Fitting a nanobody to an acidic helix and strand on an ABM domain

Acidic side chains are costly to pull out of water, while hydrophobic ones favor burial, so a surface that mixes them is awkward to cover. That was the problem at this site on an ABM domain-containing protein from Alphaproteobacteria, where a helix carrying both kinds ran into a highly charged strand. All structures and binding outcomes here came from computation, with nothing measured.

The target sequence: MPVALLITFETSQADHILTQLRAYKEREFDRNPPRGFLRSSVEESAGKVVFRSEWENDDALEYVRDSAPFEACLDLCDIYADDRKDEKIEI

The starting nanobody: QLQLVESGGGLVQAGGSLRLSCTASGSSYLMGWFRQGPGKEREFVASIFVESGRIYYVDSVKGRFTISRDNAKNTLYLQMNSLKSEDTAVYYCAAHTRSGGSSKRHWGKGTRVTVSS

Computed backbone of the complex, before any changes:
């Protein structure tokens, strides 16, 4: 069952978060996509930054979600966020 | 409601040291210090992730400032050494709480640090 992970940051400092997410996406998803990875996007609008990733199944998503690089990226983003919401969605 | 109370600010000469404290009324997963200088936006100084102990600093304070936490007292510290005039600011404690797949940052009232030449 394909799944998506949406991570939404509310922030007045979007540039810091965008820098981290775009570097992560380029390094970890675009150049050498993990097993089961489908696609991802980073969008910014009106004080929100949305990091979306889509996966063939829940196991593929959770493997990456538990990885040190993924956790470190979110840690750096959290520093600059007023709020963060994570949503997992069947697609 | 998470409450954060800072203390330890004051007037200090350049080259001197101060230790800031922040006591939290509840648990959080990420705590840190920000500062706001005259006419400037609030900027990141240092943070610590409570469970992992991972620490981050802005480059301008590396080697001079040390963040730490006393879990028993639920208190965050910032040891500031080799203070410079550009460190003059109101220092704010921040903490992030997490509930049901959401997180929120909370702010203290701030404590003023003035570094004189």
């Amino acid at each position: 069952m394909p799944v998506a992970l949406l991570i939404t940051f509310e922030t007045s400092q979007a540039d810091h978060i965008l820098t981290q997410l775009r570097a992560y996406k380029e390094r970890e998803f675009d150049r050498n996509p993990p097993r089961g990875f489908l696609r991802s996007s980073v969008e910014e609008s009106a004080g929100k930054v949305v990091f979306r990733s889509e996966w063939e199944n829940d196991d593929a998503l959770e493997y990456v979600r538990d990885s040190a690089p993924f956790e470190a990226c979110l840690d750096l983003c959290d520093i600059y966020a007023d709020d963060r919401k994570d949503e997992k969605i069947e697609i | 409601q998470l409450q954060l109370v800072e203390s330890g600010g004051g007037l200090v000469q350049a080259g001197g040291s101060l230790r800031l404290s922040c006591t939290a009324s509840g648990s959080s997963y990420l705590m840190g210090w920000f500062r706001q200088g005259p006419g400037k936006e609030r900027e990141f100084v240092a943070s610590i992730f409570v469970e992992s102990g991972r620490i981050y600093y802005v480059d301008s304070v590396k080697g001079r400032f040390t963040i730490s936490r006393d879990n028993a007292k639920n208190t965050l510290y910032l040891q500031m050494n080799s203070l410079k005039s550009e460190d003059t600011a109101v220092y704010y404690c921040a903490a992030h709480t997490r509930s049901g797949g959401s997180s929120k940052r909370h702010w203290g009232k701030g404590t003023r640090v003035t570094v004189s030449s």

Residues are numbered sequentially along each chain, without an antibody numbering scheme. At the start, binder L30, F34, F44 and Y56 surrounded I79 on the target helix, while binder G101, S103 and R105 paired backbone to backbone with D86, R84 and D82 on the target strand. Each round mutated the best design so far, called the parent.

In round 1, the F49Y+K104H variant showed far poorer predicted binding. Binder F49 had rested against target D75, and tyrosine kept that contact while adding a hydrogen bond to its backbone. H104 hydrogen bonded to target D83, which the lysine had only grazed. However, binder Y56 came off target I79. The new polar bonds may not have repaid that lost packing, though neither mutation could be blamed alone.

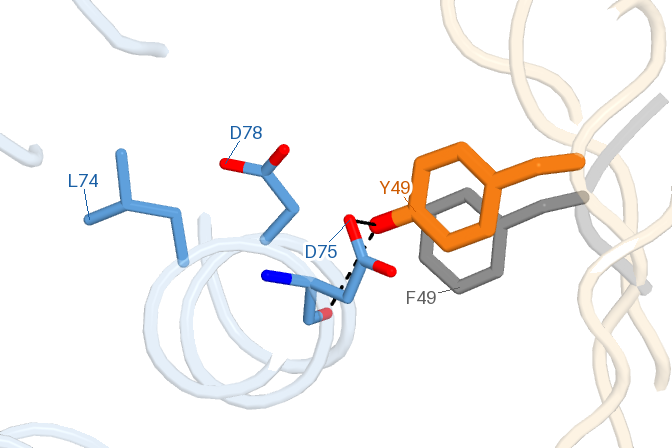
F49Y near target L74, D75 and D78, with the old side chain gray, the new one orange and target residues blue. Throughout, dashed lines are the polar contacts of just the one model drawn; the text follows the consensus of the predictions, so the two can differ.

Round 2 tried Y29K, which was computed to lower affinity. Binder Y29 had hydrogen bonded to target D78. Lysine turned that into a salt bridge, but also put its positive charge near target R84. Repulsion from this neighbor plausibly outweighed the gain, and the starting design remained the parent.

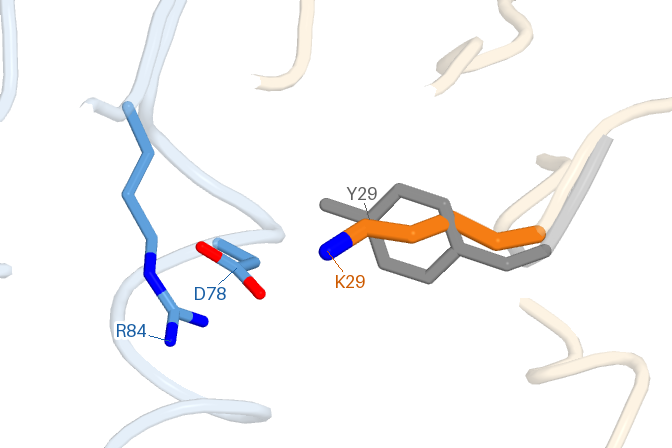
Y29K beside target D78 and R84.

With H96Y in round 3, the binder was expected to hold the target more tightly. Histidine had hydrogen bonded to the backbone of target D78 and A81. Tyrosine bonded to the backbone of target I79 instead and also packed against that residue. Covering more of the isoleucine probably helped, even though binder L30 lost contact with target D78. H96Y was carried forward.

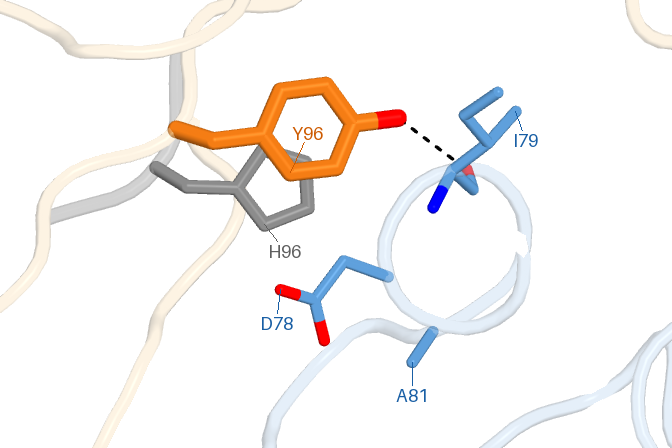
H96Y with target D78, I79 and A81.

As for S47R+R105K in round 4, predicted binding suffered badly. Binder S47 had just brushed target I79, while R105 had bonded to the target backbone and formed a salt bridge with D82. The variant could not be placed reliably on the target, so there were no new contacts to explain the result. Putting a long, charged arginine beside the hydrophobic cluster was one possible cause.

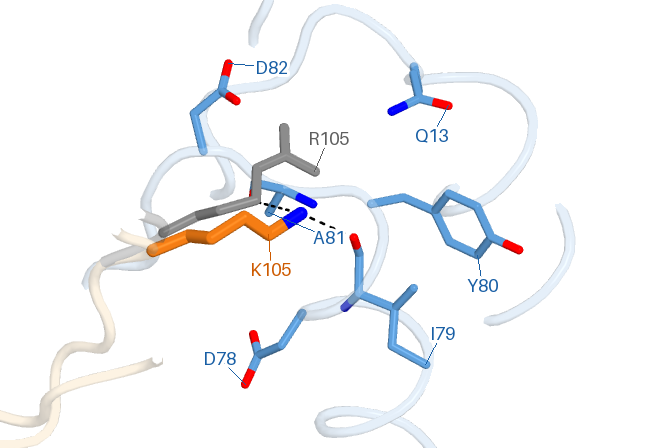
R105K shown with target Q13 and D78 through D82.

Against the parent, round 5's G101N+S102K won on predicted affinity. Binder N101 kept glycine's backbone pairing with target D86 and added packing and further hydrogen bonding there. K102 lay against target K85, which serine had scarcely reached. Despite their like charges, lysines can touch through their hydrocarbon stems. Binder L30 also regained target D78. Fuller coverage of the strand likely helped, and both mutations entered the parent.

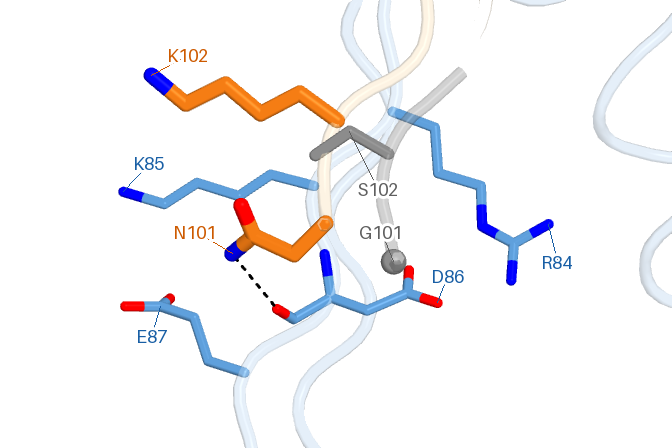
G101N+S102K along target R84, K85, D86 and E87.

With Y29F+L30F+Y96N+R105K in round 6, modelled binding improved. Binder F29 packed against target D78 in place of the old hydrogen bond, and F30 settled on target I79, where leucine had touched both D78 and I79. N96 gave up tyrosine's hold on I79 for a hydrogen bond to the D78 backbone. K105 lost the salt bridge to target D82 but kept the strand pairing, and bonded to the backbone of D78 and I79 instead of I79 and A81.

Unmutated binder residues gained contacts too: F49 packed against target D78, R54 formed a salt bridge with E71, and Y56 hydrogen bonded to D75. This suggested a better seating along the whole helix, with no single mutation clearly responsible. All four were carried forward.

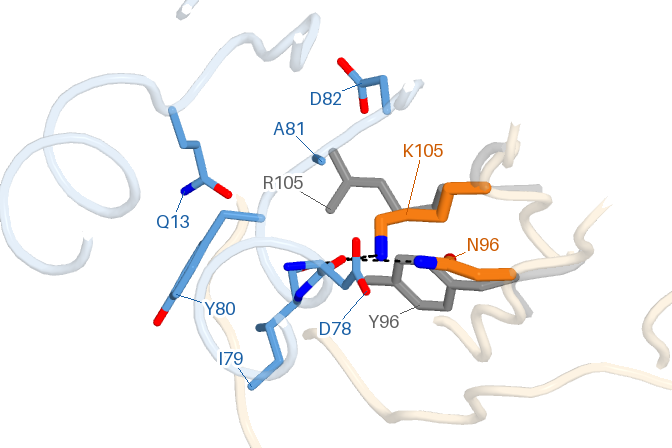
Y96N+R105K with target Q13 and D78 through D82.

In round 7, F49Y alone showed poorer predicted binding. The parent's F49 lay across target D75, D78 and I79. Tyrosine hydrogen bonded to the D75 backbone but packed only against D75, and binder Y56 again left I79. Accommodating the hydroxyl apparently cost more in packing than its bond returned, which may also explain part of round 1.

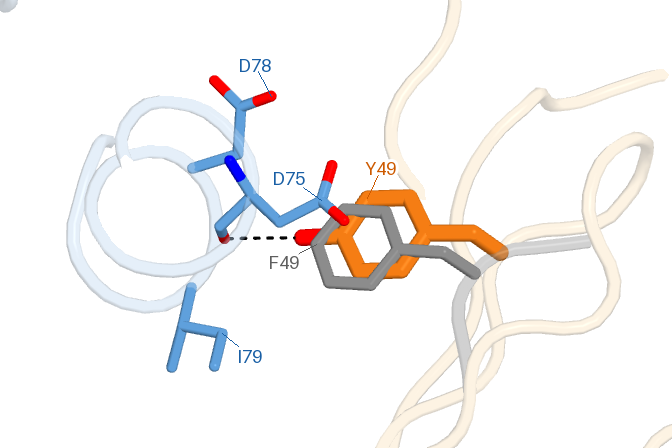
F49Y beside target D75, D78 and I79.

Round 8's S47T+F49Q+R54M+S103T was computed to lower affinity. Binder T47, like serine, hardly reached target I79. Q49 lost the ring's broad packing, and M54 lost arginine's salt bridges to target E71 and D75. T103 added packing against target R84 and binder F30 spread onto D75 and D78, but binder F29, Y56 and N96 each lost a hold on the helix. Those helix losses seemed to dominate.

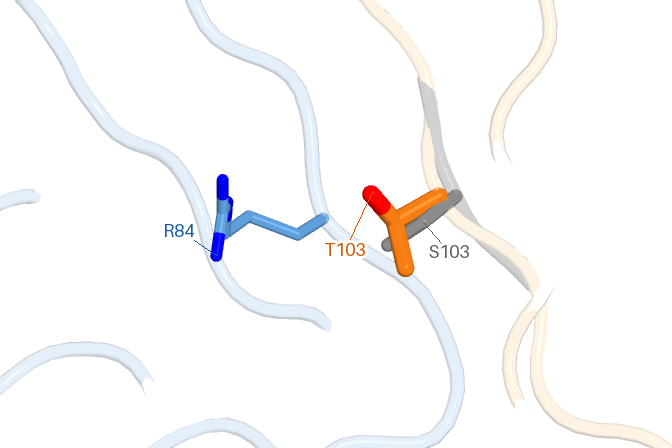
S103T next to target R84.

With R54Y in round 9, the binder was expected to grip less tightly. Arginine had bridged target E71 and D75, acids about a helical turn apart, whereas tyrosine only skimmed D75. Binder Y56 also lost its contacts with D75, and F49 came off target D78. This single mutation suggested that R54 both matched the local charge and helped seat the neighboring rings.

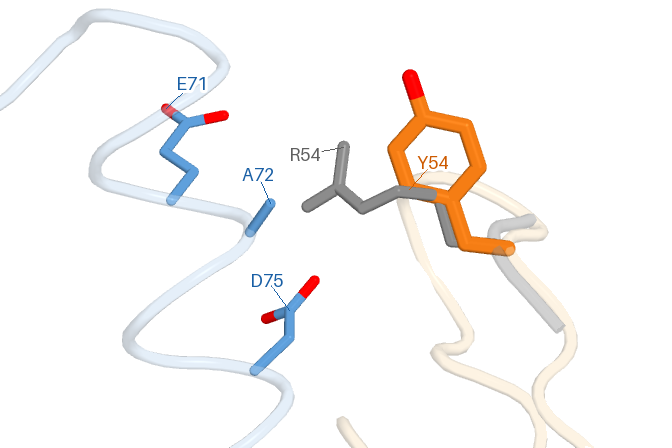
R54Y with target E71, A72 and D75.

For F49L+R54V+N101Q+S103Q in round 10, predicted binding suffered heavily. Binder L49 retained only the packing on target D75, V54 made no lasting contact, and F29 slipped off target D78. Both glutamines preserved the backbone pairing and packed against their partners, Q101 on target D86 and Q103 on R84. Extra strand contact apparently could not make up for a loosened helix.

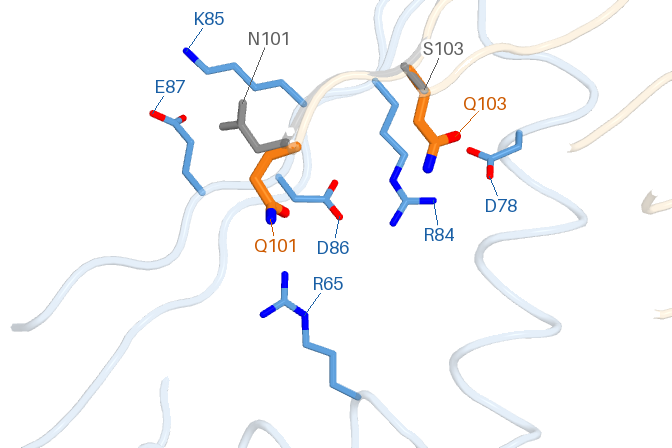
N101Q+S103Q near target R65, D78 and R84 through E87.

Against the parent, round 11's S103R roughly tied on predicted affinity. Arginine kept serine's backbone pairing with target R84, packed against it and reached target D78 for a salt bridge. It also brought its own charge near R84, while binder R98 was no longer close to that residue. The gains and costs may have cancelled, and the round 6 design stayed the parent.

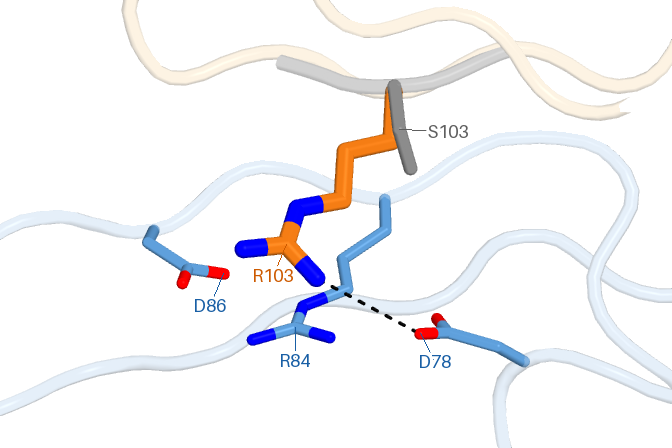
S103R among target D78, R84 and D86.

With R54M+N96K+K102D+S103W in round 12, modelled binding weakened sharply. Binder M54 gave up the salt bridges to target E71 and D75, and D102 traded packing on target K85 for a negative charge near D83. Binder N101 lost its backbone pairing with target D86, and F29 left D78. In return, K96 extended its backbone bonding from target D78 to A81, W103 packed across D78, D83 and R84, and K105 gained a salt bridge to D82. W103's backbone now bonded to D83 in place of R84, so disturbed strand pairing probably compounded the poorer charge match.

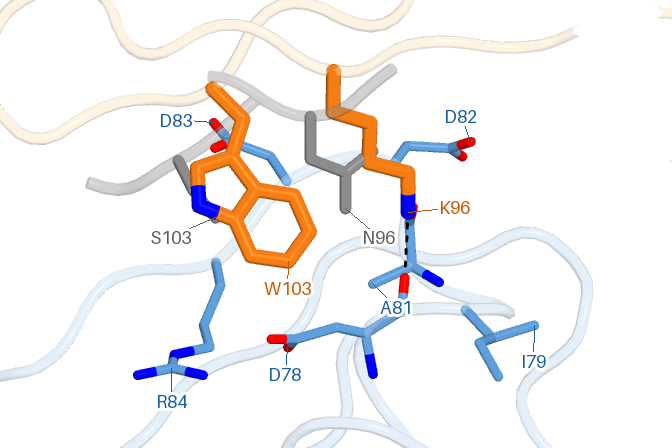
N96K+S103W with target D78, I79 and A81 through R84.

In round 13, the F29A+R54K+Y56F+N96F variant showed poorer computed binding. Binder A29 no longer reached target D78, and K54 paired with D75 but not E71. F56 stayed on target L76 and I79 but lost D75, while F96 exchanged a hydrogen bond to the D78 backbone for packing on D78 and A81. Binder F49, K102 and K105 also shed contacts. New salt bridges from binder R98 to target D75 and D78 seemingly fell short of compensating.

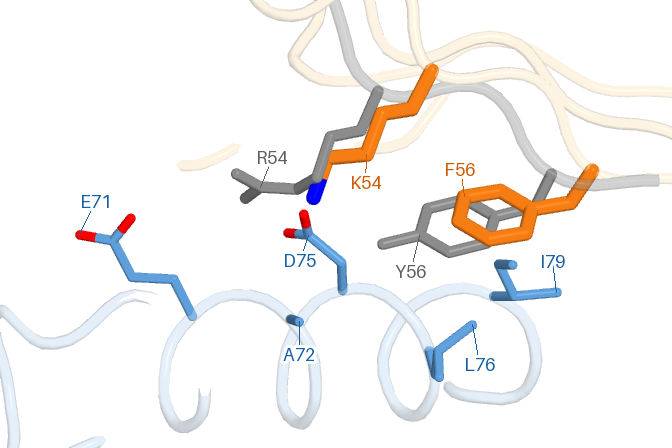
R54K+Y56F facing target E71, A72, D75, L76 and I79.

Round 14's S47F+F49Y was predicted to lower affinity. Binder F47 packed against target I79, which serine had barely met, and binder F30 and F34 gained contact with target D78 and Y80, respectively. Y49 hydrogen bonded to target D75 and D78 but stopped packing on D78 and I79, and binder F29 lost D78 too. Given round 7, tyrosine was the likelier culprit, leaving the value of S47F unresolved.

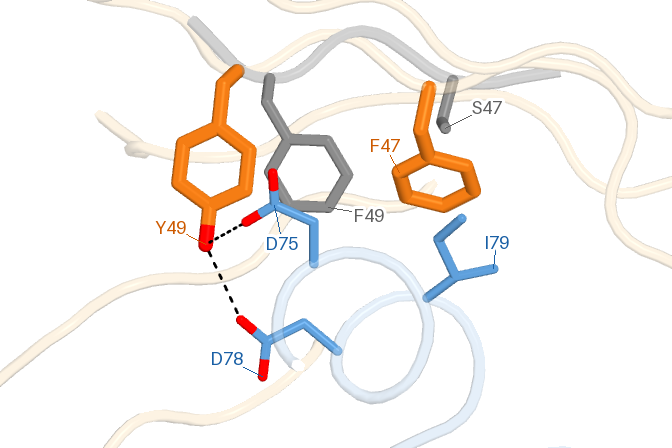
S47F+F49Y around target D75, D78 and I79.

With R54K+N96H+S103T+K105R in round 15, the binder was expected to hold on far less tightly. Binder K54 only grazed target A72 and D75, without arginine's salt bridges. H96 packed against target D78 instead of bonding to its backbone, and F29 lost that residue. T103 added packing on target R84, and R105 added a bond to the A81 backbone. As in round 13, a positive charge alone at binder position 54 did not reproduce arginine's contacts.

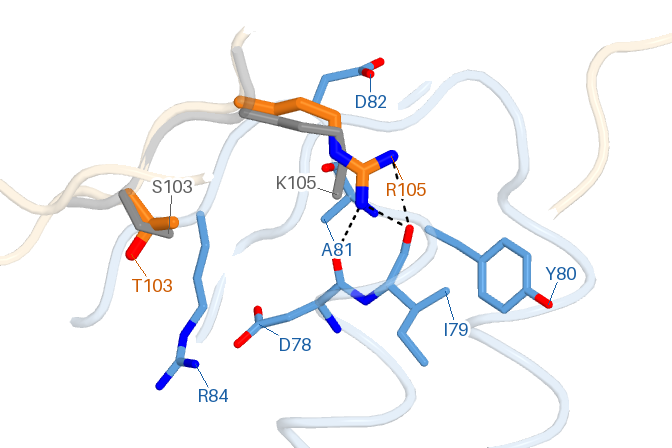
S103T+K105R with target D78 through D82 and R84.

As for F30I+R54H in round 16, predicted binding suffered. Binder I30 packed against target D78 instead of I79, and the shorter, mostly neutral H54 made no stable contact to replace the salt bridges. Binder F34 lost target I79, F49 lost D78, and Y56 lost its hydrogen bond to D75. On the strand, binder N101 gained packing on target D86, while K102 brought its charge near K85. A weaker hold on the helix was the likely explanation.

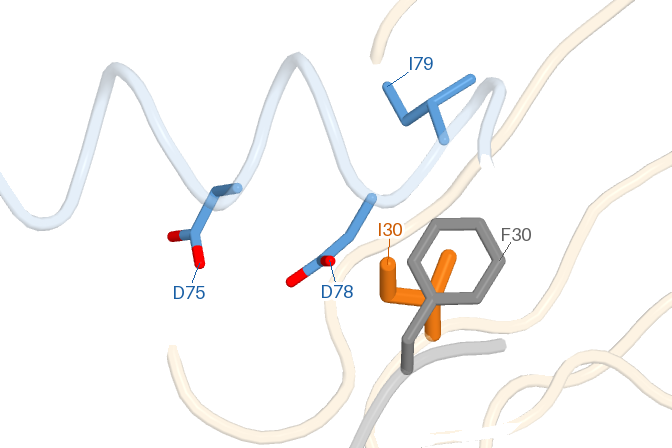
F30I near target D75, D78 and I79.

The best design overall came from round 6 and was predicted to bind far better than the starting nanobody. Its net mutations were Y29F+L30F+H96N+G101N+S102K+R105K.

Its sequence: QLQLVESGGGLVQAGGSLRLSCTASGSSFFMGWFRQGPGKEREFVASIFVESGRIYYVDSVKGRFTISRDNAKNTLYLQMNSLKSEDTAVYYCAANTRSGNKSKKHWGKGTRVTVSS

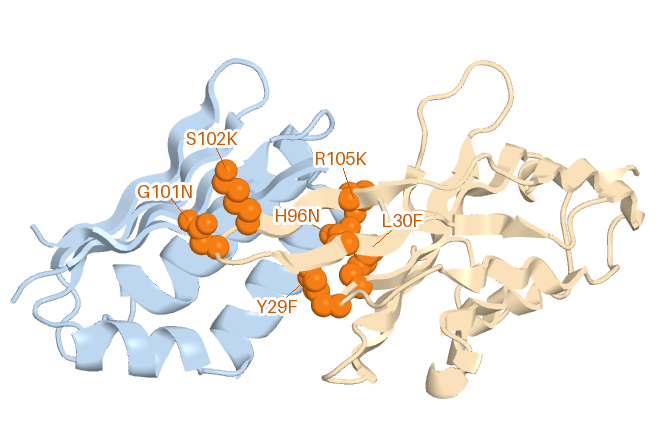
The final complex, with the target pale blue, the binder pale orange and side chains that differ from the start as orange spheres.

For this target, the predictions favored an aromatic cover over the helix: binder F30, F34, F44, F49 and Y56 around target I79, with F29 against D78. Position 49 did best as phenylalanine, and tyrosine there lost out despite its added hydrogen bonding. The helix acids were best met by arginine at binder position 54, spanning target E71 and D75, with Y56 also bonding to D75. Every variant that replaced R54 fared worse, although only R54Y tested that position alone. Binder N96 and K105 supplied hydrogen bonds to the backbone at the helix end, though tyrosine had also served at 96.

Along the strand, the predictions favored intact backbone pairing from binder positions 101, 103 and 105 to target D86, R84 and D82, with asparagine at 101, lysine at 102, and serine or arginine at 103. They argued against lysine at 29 near target R84 and, less certainly, against arginine at 47 or an acid at 102. Above all, they disfavored giving up helix packing in exchange for a new polar contact.